Engineer: The target is a bacterial 8-oxo-dGTP diphosphatase, with this sequence: MQPVLVTAAILWQNSRILLAQRPQHDRMAGLWEFPGGKIEAGETPQNCLQRELLEELGIETQIGNLFMETDYHYPHIYIRLLAFHAIPVKGQLVLHNHAAIAWVLPHELLQYPLAPADVPIATRLAHETTT

The starting minibinder is: SELLRRAVAEARDVEEILEVFPRLLEAVRRRAEELGGSDDIYYAVLREAVRAFLRVVKEEFERRRREAQ

Predicted structure:
């Protein structure tokens, strides 16, 4: 079974990471996630993430290194989440799809009710403090 | 649950904690099947298990930070 490839942004500003709250109309409604989206045909993961962040949040970003891949099996879909570091370059945050956002210190990420696929990413970030 | 808390407390590094999560997800699948196996049941069981995982790991990271000071 081939996974659906999905991107996620670990978007940094002032030593905080952006979490975005899912809208209320799905089964995972109210849960928080690292924003991103499904890779479309012909896109690199990085271009996908840049496009998704512009579409969802109204910002232009510079995409950094891949941080982590995680696989998750929902009842009707198998996804592979590709999480990249990113920084905002231009624009002001506007919520086109999400119910809310929060800028969160890494060690506080686990206080948010995260979507299951995002839990491993947040766990590793919360463990990795400045050293 | 007590088993979750013990597994996380016994983990020596973050990689061992991350290994607990797939086992938790498998337990969710089995429990949801026991309760009827519908999507609604699956997501309800999943939401509660994830909430428990996040709480347990957060508390353990806080404990380890306090002990390192």
């Amino acid at each position: 079974m081939q996974p659906v490839l999905v991107t996620a942004a670990i978007l940094w500003q002032n030593s905080r990471i952006l979490l975005a709250q899912r809208p209320q109309h799905d089964r995972m409604a109210g849960l928080w996630e690292f924003p991103g989206g499904k890779i479309e045909a012909g896109e690199t993961p990085q271009n996908c993430l840049q496009r998704e962040l512009l579409e969802e949040l109204g910002i232009e970003t510079q995409i950094g290194n891949l941080f982590m891949e995680t696989d998750y099996h929902y009842p009707h879909i198998y996804i592979r989440l590709l999480a990249f570091h990113a920084i905002p370059v231009k624009g002001q945050l506007v919520l086109h799809n999400h119910a809310a956002i929060a800028w969160v210190l890494p060690h506080e990420l686990l206080q948010y009710p995260l979507a299951p696929a995002d839990v491993p990413i947040a766990t590793r970030l919360a463990h990795e403090t400045t050293t | 649950s007590e088993l979750l808390r013990r597994a996380v407390a016994e983990a020596r590094d973050v990689e061992e904690i991350l290994e607990v999560f797939p086992r938790l997800l498998e337990a969710v699948r089995r429990r949801a099947e026991e309760l009827g196996g519908s999507d609604d049941i699956y997501y309800a069981v999943l939401r509660e298990a994830v909430r428990a995982f996040l709480r347990v790991v957060k508390e353990e990271f806080e404990r380890r930070r306090r002990e390192a000071q």

Analyst: All structures and binding outcomes here are computer predictions, not measurements.

Engineer: The first round pairs L18S with F21L, both in the binder's second helix. What happens?

Analyst: Predicted binding is much weaker. The binder's Leu18 rests on the target's Pro120 and Thr123, while Phe21 covers Pro116, Val119 and Pro120 of the same target helix. The variant has no reliable docked structure. Both edits take nonpolar surface away from a largely hydrophobic patch, a likely cost, but their effects can't be separated.

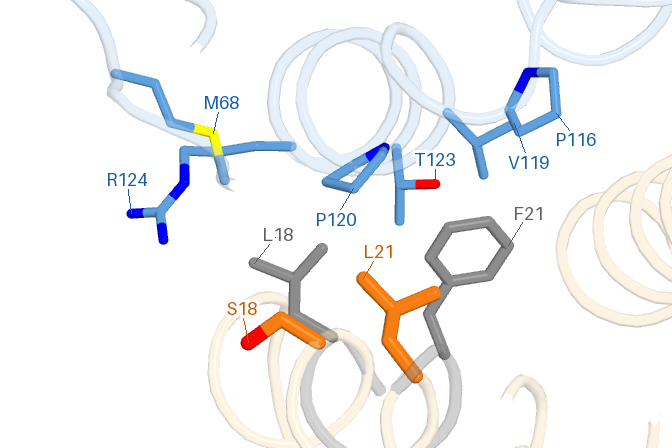
L18S and F21L overlaid on the parent pose near the target's Pro116, Val119, Pro120 and Thr123, with old side chains gray, new ones orange and target residues blue. Only one of the repeated predictions is pictured each time, with dashes for its possible hydrogen bonds; some don't hold up in repeat predictions, and the text doesn't count them.

Engineer: What about V50W, in the third helix?

Analyst: It is expected to hurt badly. The binder's Val50 sits against the target's Pro116, and with tryptophan the model finds no convincing placement. A bulky double ring probably cannot fit where a compact valine meets a rigid proline.

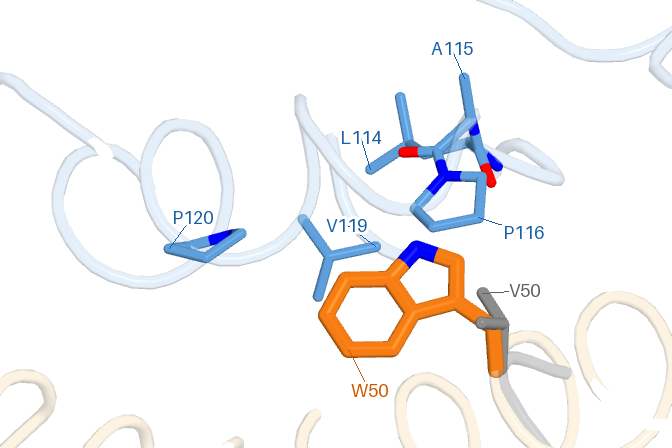
V50W overlaid on the parent pose, with the target's Leu114, Ala115, Pro116 and Val119.

Engineer: And V50N together with L54S?

Analyst: That ranks far worse. The binder's Asn50 trades the Pro116 contact for a hydrogen bond to the target's Leu114 backbone. Leu54 lay against the target's Leu110, Pro113, Leu114 and Val119, whereas Ser54 touches Gln111, Tyr112 and Pro113. The binder's Arg51 picks up Pro113, but its Asp40 loses a salt bridge to the target's Arg27, and other packing goes too. The new hydrogen bond seems poor compensation for the lost hydrophobic contact.

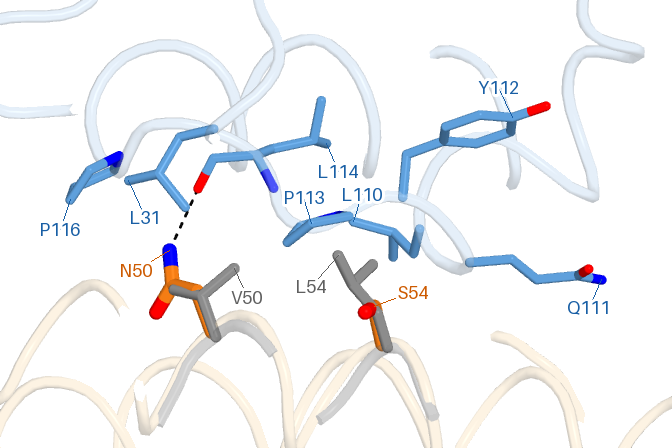
V50N and L54S near the target's Leu110, Pro113, Leu114 and Pro116, with the parent overlaid on the new pose.

Engineer: How does I17V, in the second helix, fare?

Analyst: Predicted binding is stronger, so this variant becomes the parent sequence. The binder's Ile17 only grazes the target's Thr123, and valine, one carbon smaller, does the same. Elsewhere, the binder's Tyr43 loses its contact with the target's Tyr74. These contacts don't explain the gain.

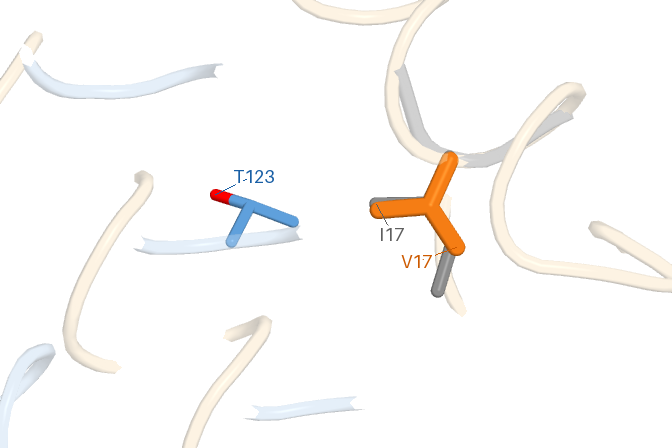
I17V beside the target's Thr123.

Engineer: With Val17 in place, what does R47F do in the third helix?

Analyst: It ranks much worse. The binder's Arg47 hydrogen-bonds to the backbone of the target's Ala29 and leans on Leu31. Phenylalanine cannot make that bond, and no dependable complex emerges. Either the missing bond or the ring's fit among its present neighbors could be responsible.

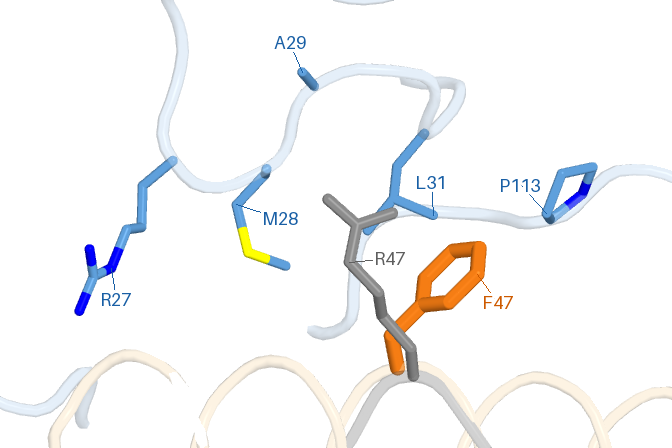
R47F overlaid on the parent pose, with the target's Arg27, Met28, Ala29 and Leu31.

Engineer: Suppose R47F comes with R55K.

Analyst: Again, predicted binding is far weaker than for the parent sequence, and the docking is uncertain. The binder's Arg55 has no lasting contact with the target, and lysine keeps its positive charge. Since R47F alone does the same, the simplest reading is that this mild second edit cannot offset it.

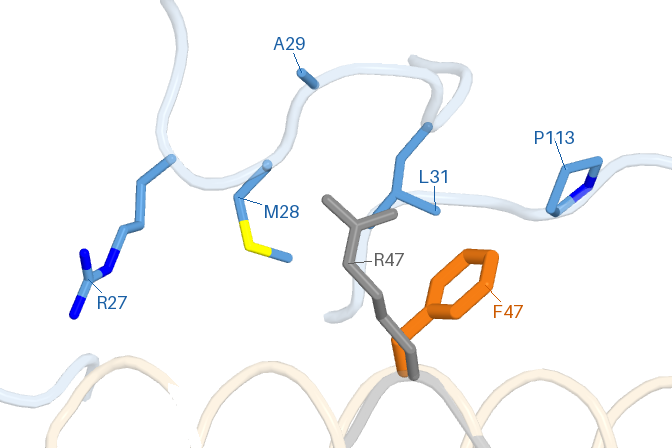
R47F overlaid on the parent pose, near the target's Met28, Ala29, Leu31 and Pro113.

Engineer: Back in the second helix, what about E15Q and L25F?

Analyst: Together they are expected to hurt a great deal. The binder's Glu15 forms a salt bridge with the target's Arg124, and Leu25 meets the target's Tyr72. Glutamine gives up the charge, while phenylalanine may crowd the tyrosine. With no trustworthy structure for the pair, either could be the cause.

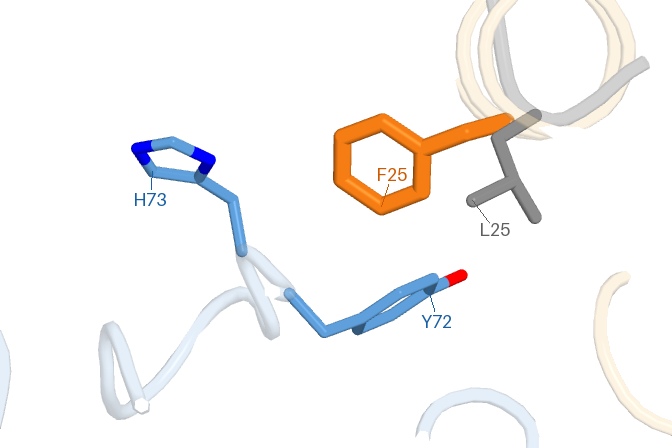
L25F with the target's Tyr72 and His73.

Engineer: What comes of F53I, in the third helix?

Analyst: Much weaker predicted binding. The binder's Phe53 lies against the target's Val119, and the isoleucine variant doesn't settle into a clear position. Isoleucine is also hydrophobic, so that property alone seems insufficient. The ring's reach or flat shape probably matters, whether against Val119 or within the binder itself.

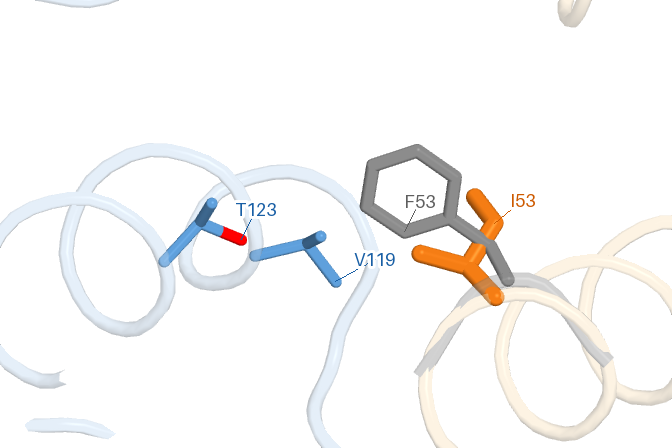
F53I overlaid on the parent pose, with the target's Val119 and Thr123.

Engineer: How about R47L with R65N?

Analyst: The pair ranks far below the parent sequence, with no credible binding pose. Leucine, like phenylalanine, cannot reproduce Arg47's hydrogen bond to the target's Ala29. The binder's Arg65, late in the third helix, only brushes the target's His107 and Thr130. That makes position 47 the likelier cause, though this round doesn't isolate it.

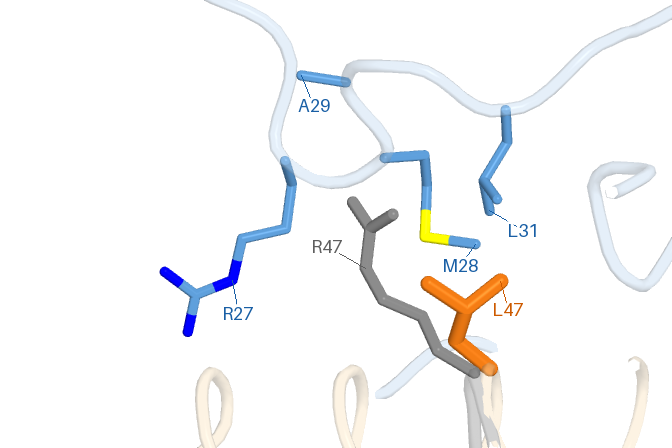
R47L overlaid on the parent pose, near the target's Arg27, Met28, Ala29 and Leu31.

Engineer: And L25T plus Y43L, one in the second helix and one in the third?

Analyst: Predicted binding is far weaker. The binder's Leu25 contacted the target's Tyr72, and Tyr43 spread across the target's loop residues Arg27, Met28 and Pro75. Neither replacement keeps a stable contact, and the binder docks differently. Shrinking both side chains may remove the support that holds this end in place.

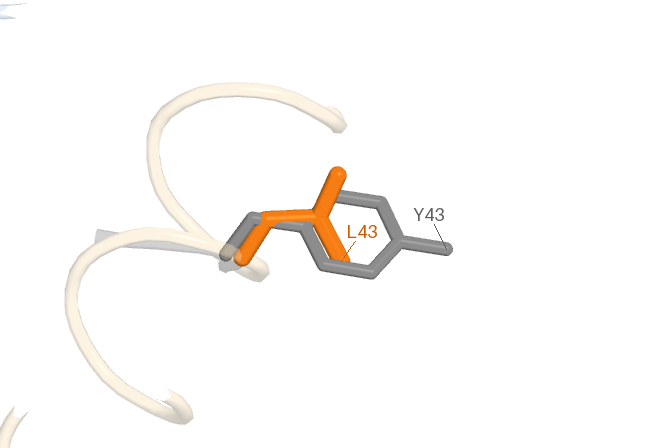
Y43L, with the parent overlaid on the new pose and no target residue near enough to draw.

Engineer: What happens when R47F is paired with L54T?

Analyst: Predicted binding is stronger, and both edits join Val17 in the parent sequence. In place of Arg47's hydrogen bond, Phe47 nestles against the target's Met28, Leu31 and Pro116, a nonpolar group well suited to a ring. Thr54 keeps the target's Leu110 and Val119 but lets go of Leu114. The binder's Phe21 moves from Pro116 to Tyr72, its Tyr42 loses a hydrogen bond to Tyr72, and its Tyr43 leaves Met28.

Engineer: Why does that differ from R47F alone?

Analyst: The only difference is L54T, so Phe47's effect depends on position 54. Perhaps the smaller threonine lets the helix settle so that the ring fits. L54T is not tested alone, so its independent effect is unknown.

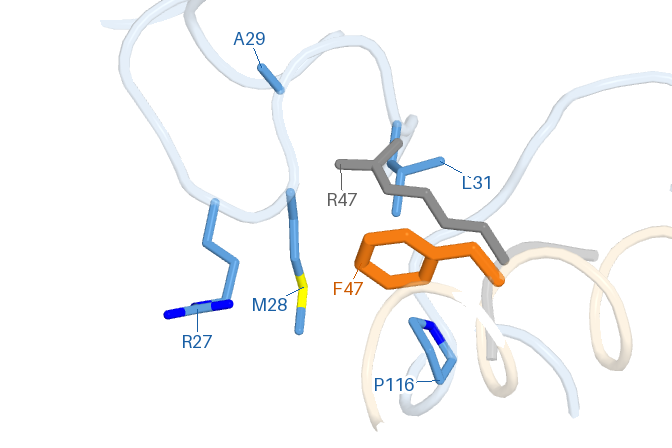
R47F among the target's Met28, Ala29, Leu31 and Pro116.

Engineer: From there, what do V57Y and K58E do, farther along the third helix?

Analyst: They are expected to hurt substantially. The binder's Tyr57 keeps valine's contact with the target's Leu110 and adds Thr123, while Glu58 keeps Leu110 but drops Gln111. The binder's Val50 gains Val119, yet its Phe61 loses Thr123 and its Arg65 loses Thr130. Tyrosine may be displacing Phe61, although the charge reversal could also contribute.

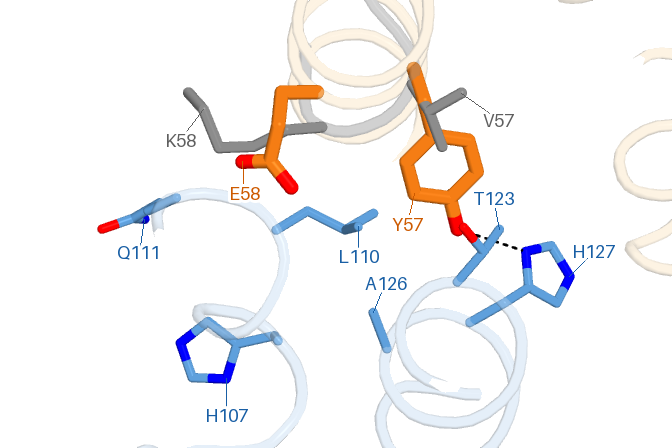
V57Y and K58E near the target's Leu110, Gln111, Thr123 and His127.

Engineer: How does V14N with L46I compare?

Analyst: It ranks much worse. The binder's Asn14 still touches the target's His127, as valine did, but the neighboring Glu15 loses its salt bridge to Arg124. Leu46 reached the target's Tyr74 and Pro116, whereas Ile46 reaches only Pro116. The binder's Phe47 comes off Pro116 and its Phe21 returns there from Tyr72, amid some new packing elsewhere. Added polarity at 14 or altered branching at 46 could each disturb the fit.

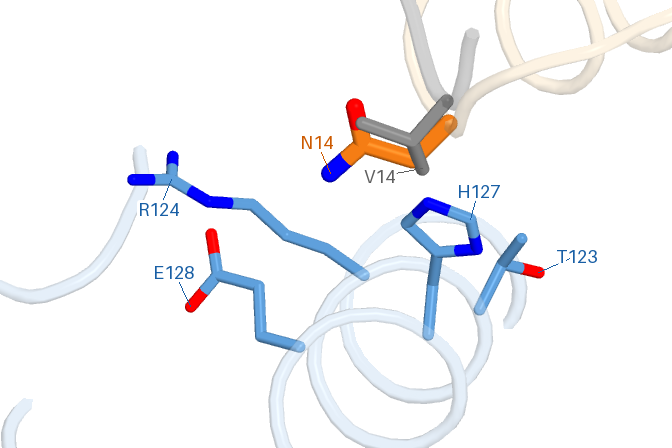
V14N with the target's Thr123, Arg124, His127 and Glu128.

Engineer: What about Y42W and F53S, both in the third helix?

Analyst: Predicted binding is far weaker, and the model cannot place the binder with confidence. The binder's Tyr42 rested on the target's Pro75, and Phe53 on Val119. Serine removes the ring at 53, which fits the F53I result, so this round says little about tryptophan at 42.

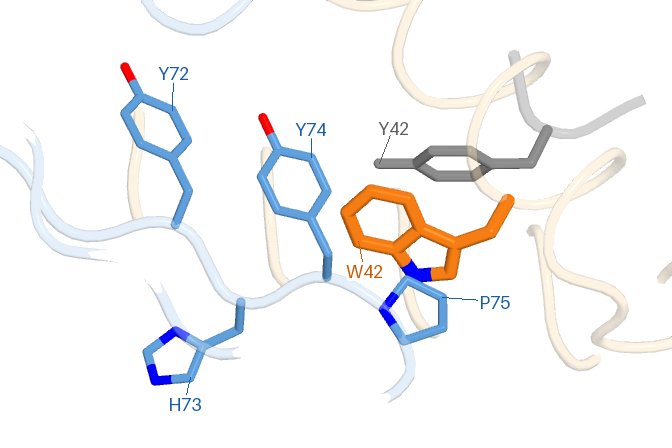
Y42W with the target's Tyr72, His73, Tyr74 and Pro75.

Engineer: And F47K by itself?

Analyst: Expect it to hurt heavily. The binder's Lys47 holds no consistent contact, where phenylalanine engaged the target's Met28, Leu31 and Pro116. Losses spread to the binder's Phe21 on Tyr72, Arg65 on Thr130 and the Asp40 salt bridge to Arg27. A flexible, charged side chain seems a poor substitute for the ring in this nonpolar spot.

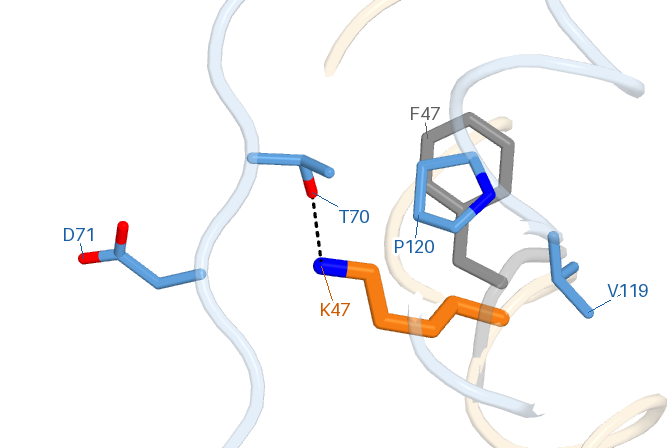
F47K with the target's Thr70, Asp71, Val119 and Pro120, and the parent overlaid on the new pose.

Engineer: What is the result of L18T in the second helix with F61H in the third?

Analyst: The variant ranks far worse. The binder's Leu18 covered the target's Met68, Pro120 and Thr123, while Phe61 spanned Leu110, Thr123, Ala126 and His127. Now the binder shifts, putting Thr18 on Leu110 and Thr123 and letting His61 hydrogen-bond to Gln111. Its Tyr42 regains the bond to Tyr72, but its Val14 leaves His127 and the Glu15 salt bridge breaks. The more polar pair probably holds this part of the target less well.

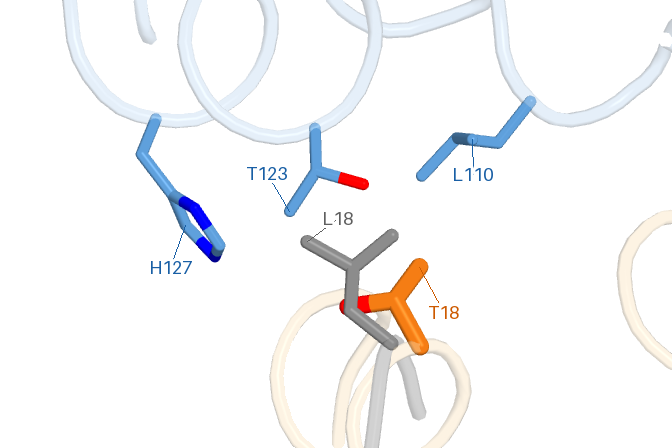
L18T near the target's Leu110, Thr123 and His127, with the parent overlaid on the new pose.

Engineer: How do D39E and F47R do?

Analyst: Predicted binding is much weaker, with no well-defined complex. The binder's Asp39, early in the third helix, hydrogen-bonds to the target's His76, and the longer glutamate may misalign that bond. Arginine removes the ring from Met28, Leu31 and Pro116. It served alongside Leu54 and may not suit Thr54, but D39E clouds that inference.

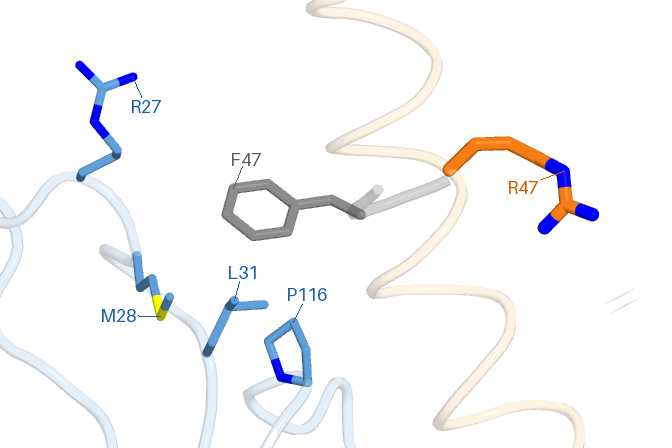
F47R overlaid on the parent pose, with the target's Arg27, Met28, Leu31 and Pro116.

Engineer: And K58L?

Analyst: Predicted binding is essentially unchanged, so the parent sequence stays. The binder's Leu58 touches the target's Leu110 and Gln111 just as lysine did, and its Tyr43 regains Met28. Lysine probably contributes here through its hydrocarbon stem rather than its charge.

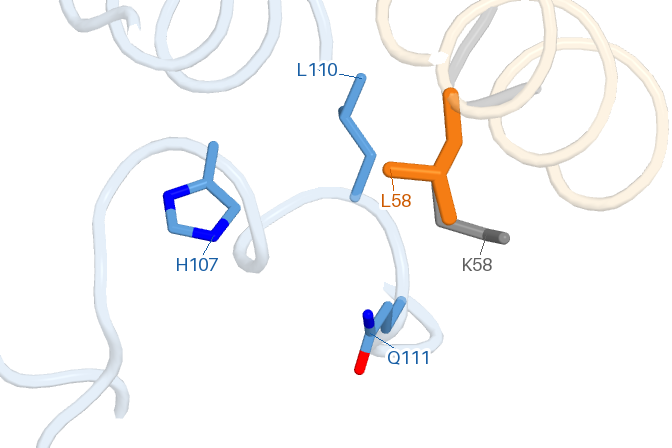
K58L beside the target's His107, Leu110 and Gln111.

Engineer: Which design comes out best overall?

Analyst: The one carrying I17V, R47F and L54T, which ranks far better than the start and has a confidently predicted interface: SELLRRAVAEARDVEEVLEVFPRLLEAVRRRAEELGGSDDIYYAVLFEAVRAFTRVVKEEFERRRREAQ

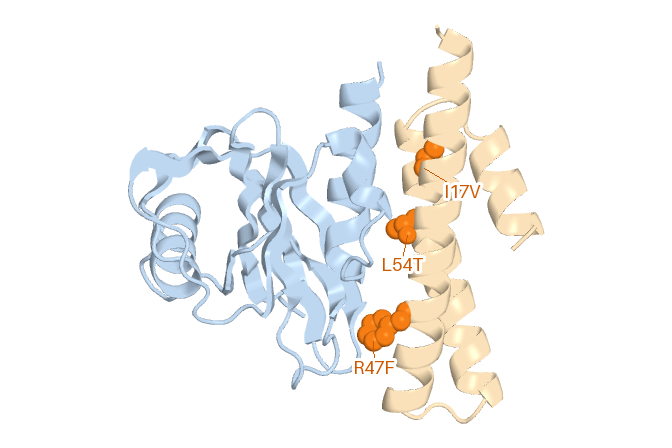
The whole final complex, with the target pale blue, the binder pale orange and the side chains changed from the start as orange spheres.

Engineer: So what does this target want from a binder?

Analyst: The predictions favor a close-fitting, mostly nonpolar face across the binder's second and third helices. Leu18, Phe21, Leu46, Val50, Phe53, Val57 and Phe61 cover the target from Leu110 to His127, with Pro116, Val119, Pro120 and Thr123 central. Single edits support keeping position 50 compact and position 53 aromatic. Phenylalanine at 47 suits the target's Met28, Leu31 and Pro116, but is favored with Thr54 and not with Leu54. Valine is preferred to isoleucine at 17, and 58 accepts lysine or leucine.

Around that core, the best design keeps Leu25, Tyr42 and Tyr43 against the target's Tyr72 to Pro75 stretch. Its acidic Glu15, Asp39 and Asp40 pair with the target's Arg124, His76 and Arg27, respectively. The evidence for these comes mostly from paired edits and contacts, so it is less certain.

The predictions argue against tryptophan at 50, lysine at 47, and shrinking or adding polarity to several hydrophobic contacts at once, even when a new hydrogen bond appears. They also favor judging edits in combination, since a side chain that ranks poorly with one neighbor can rank well with another.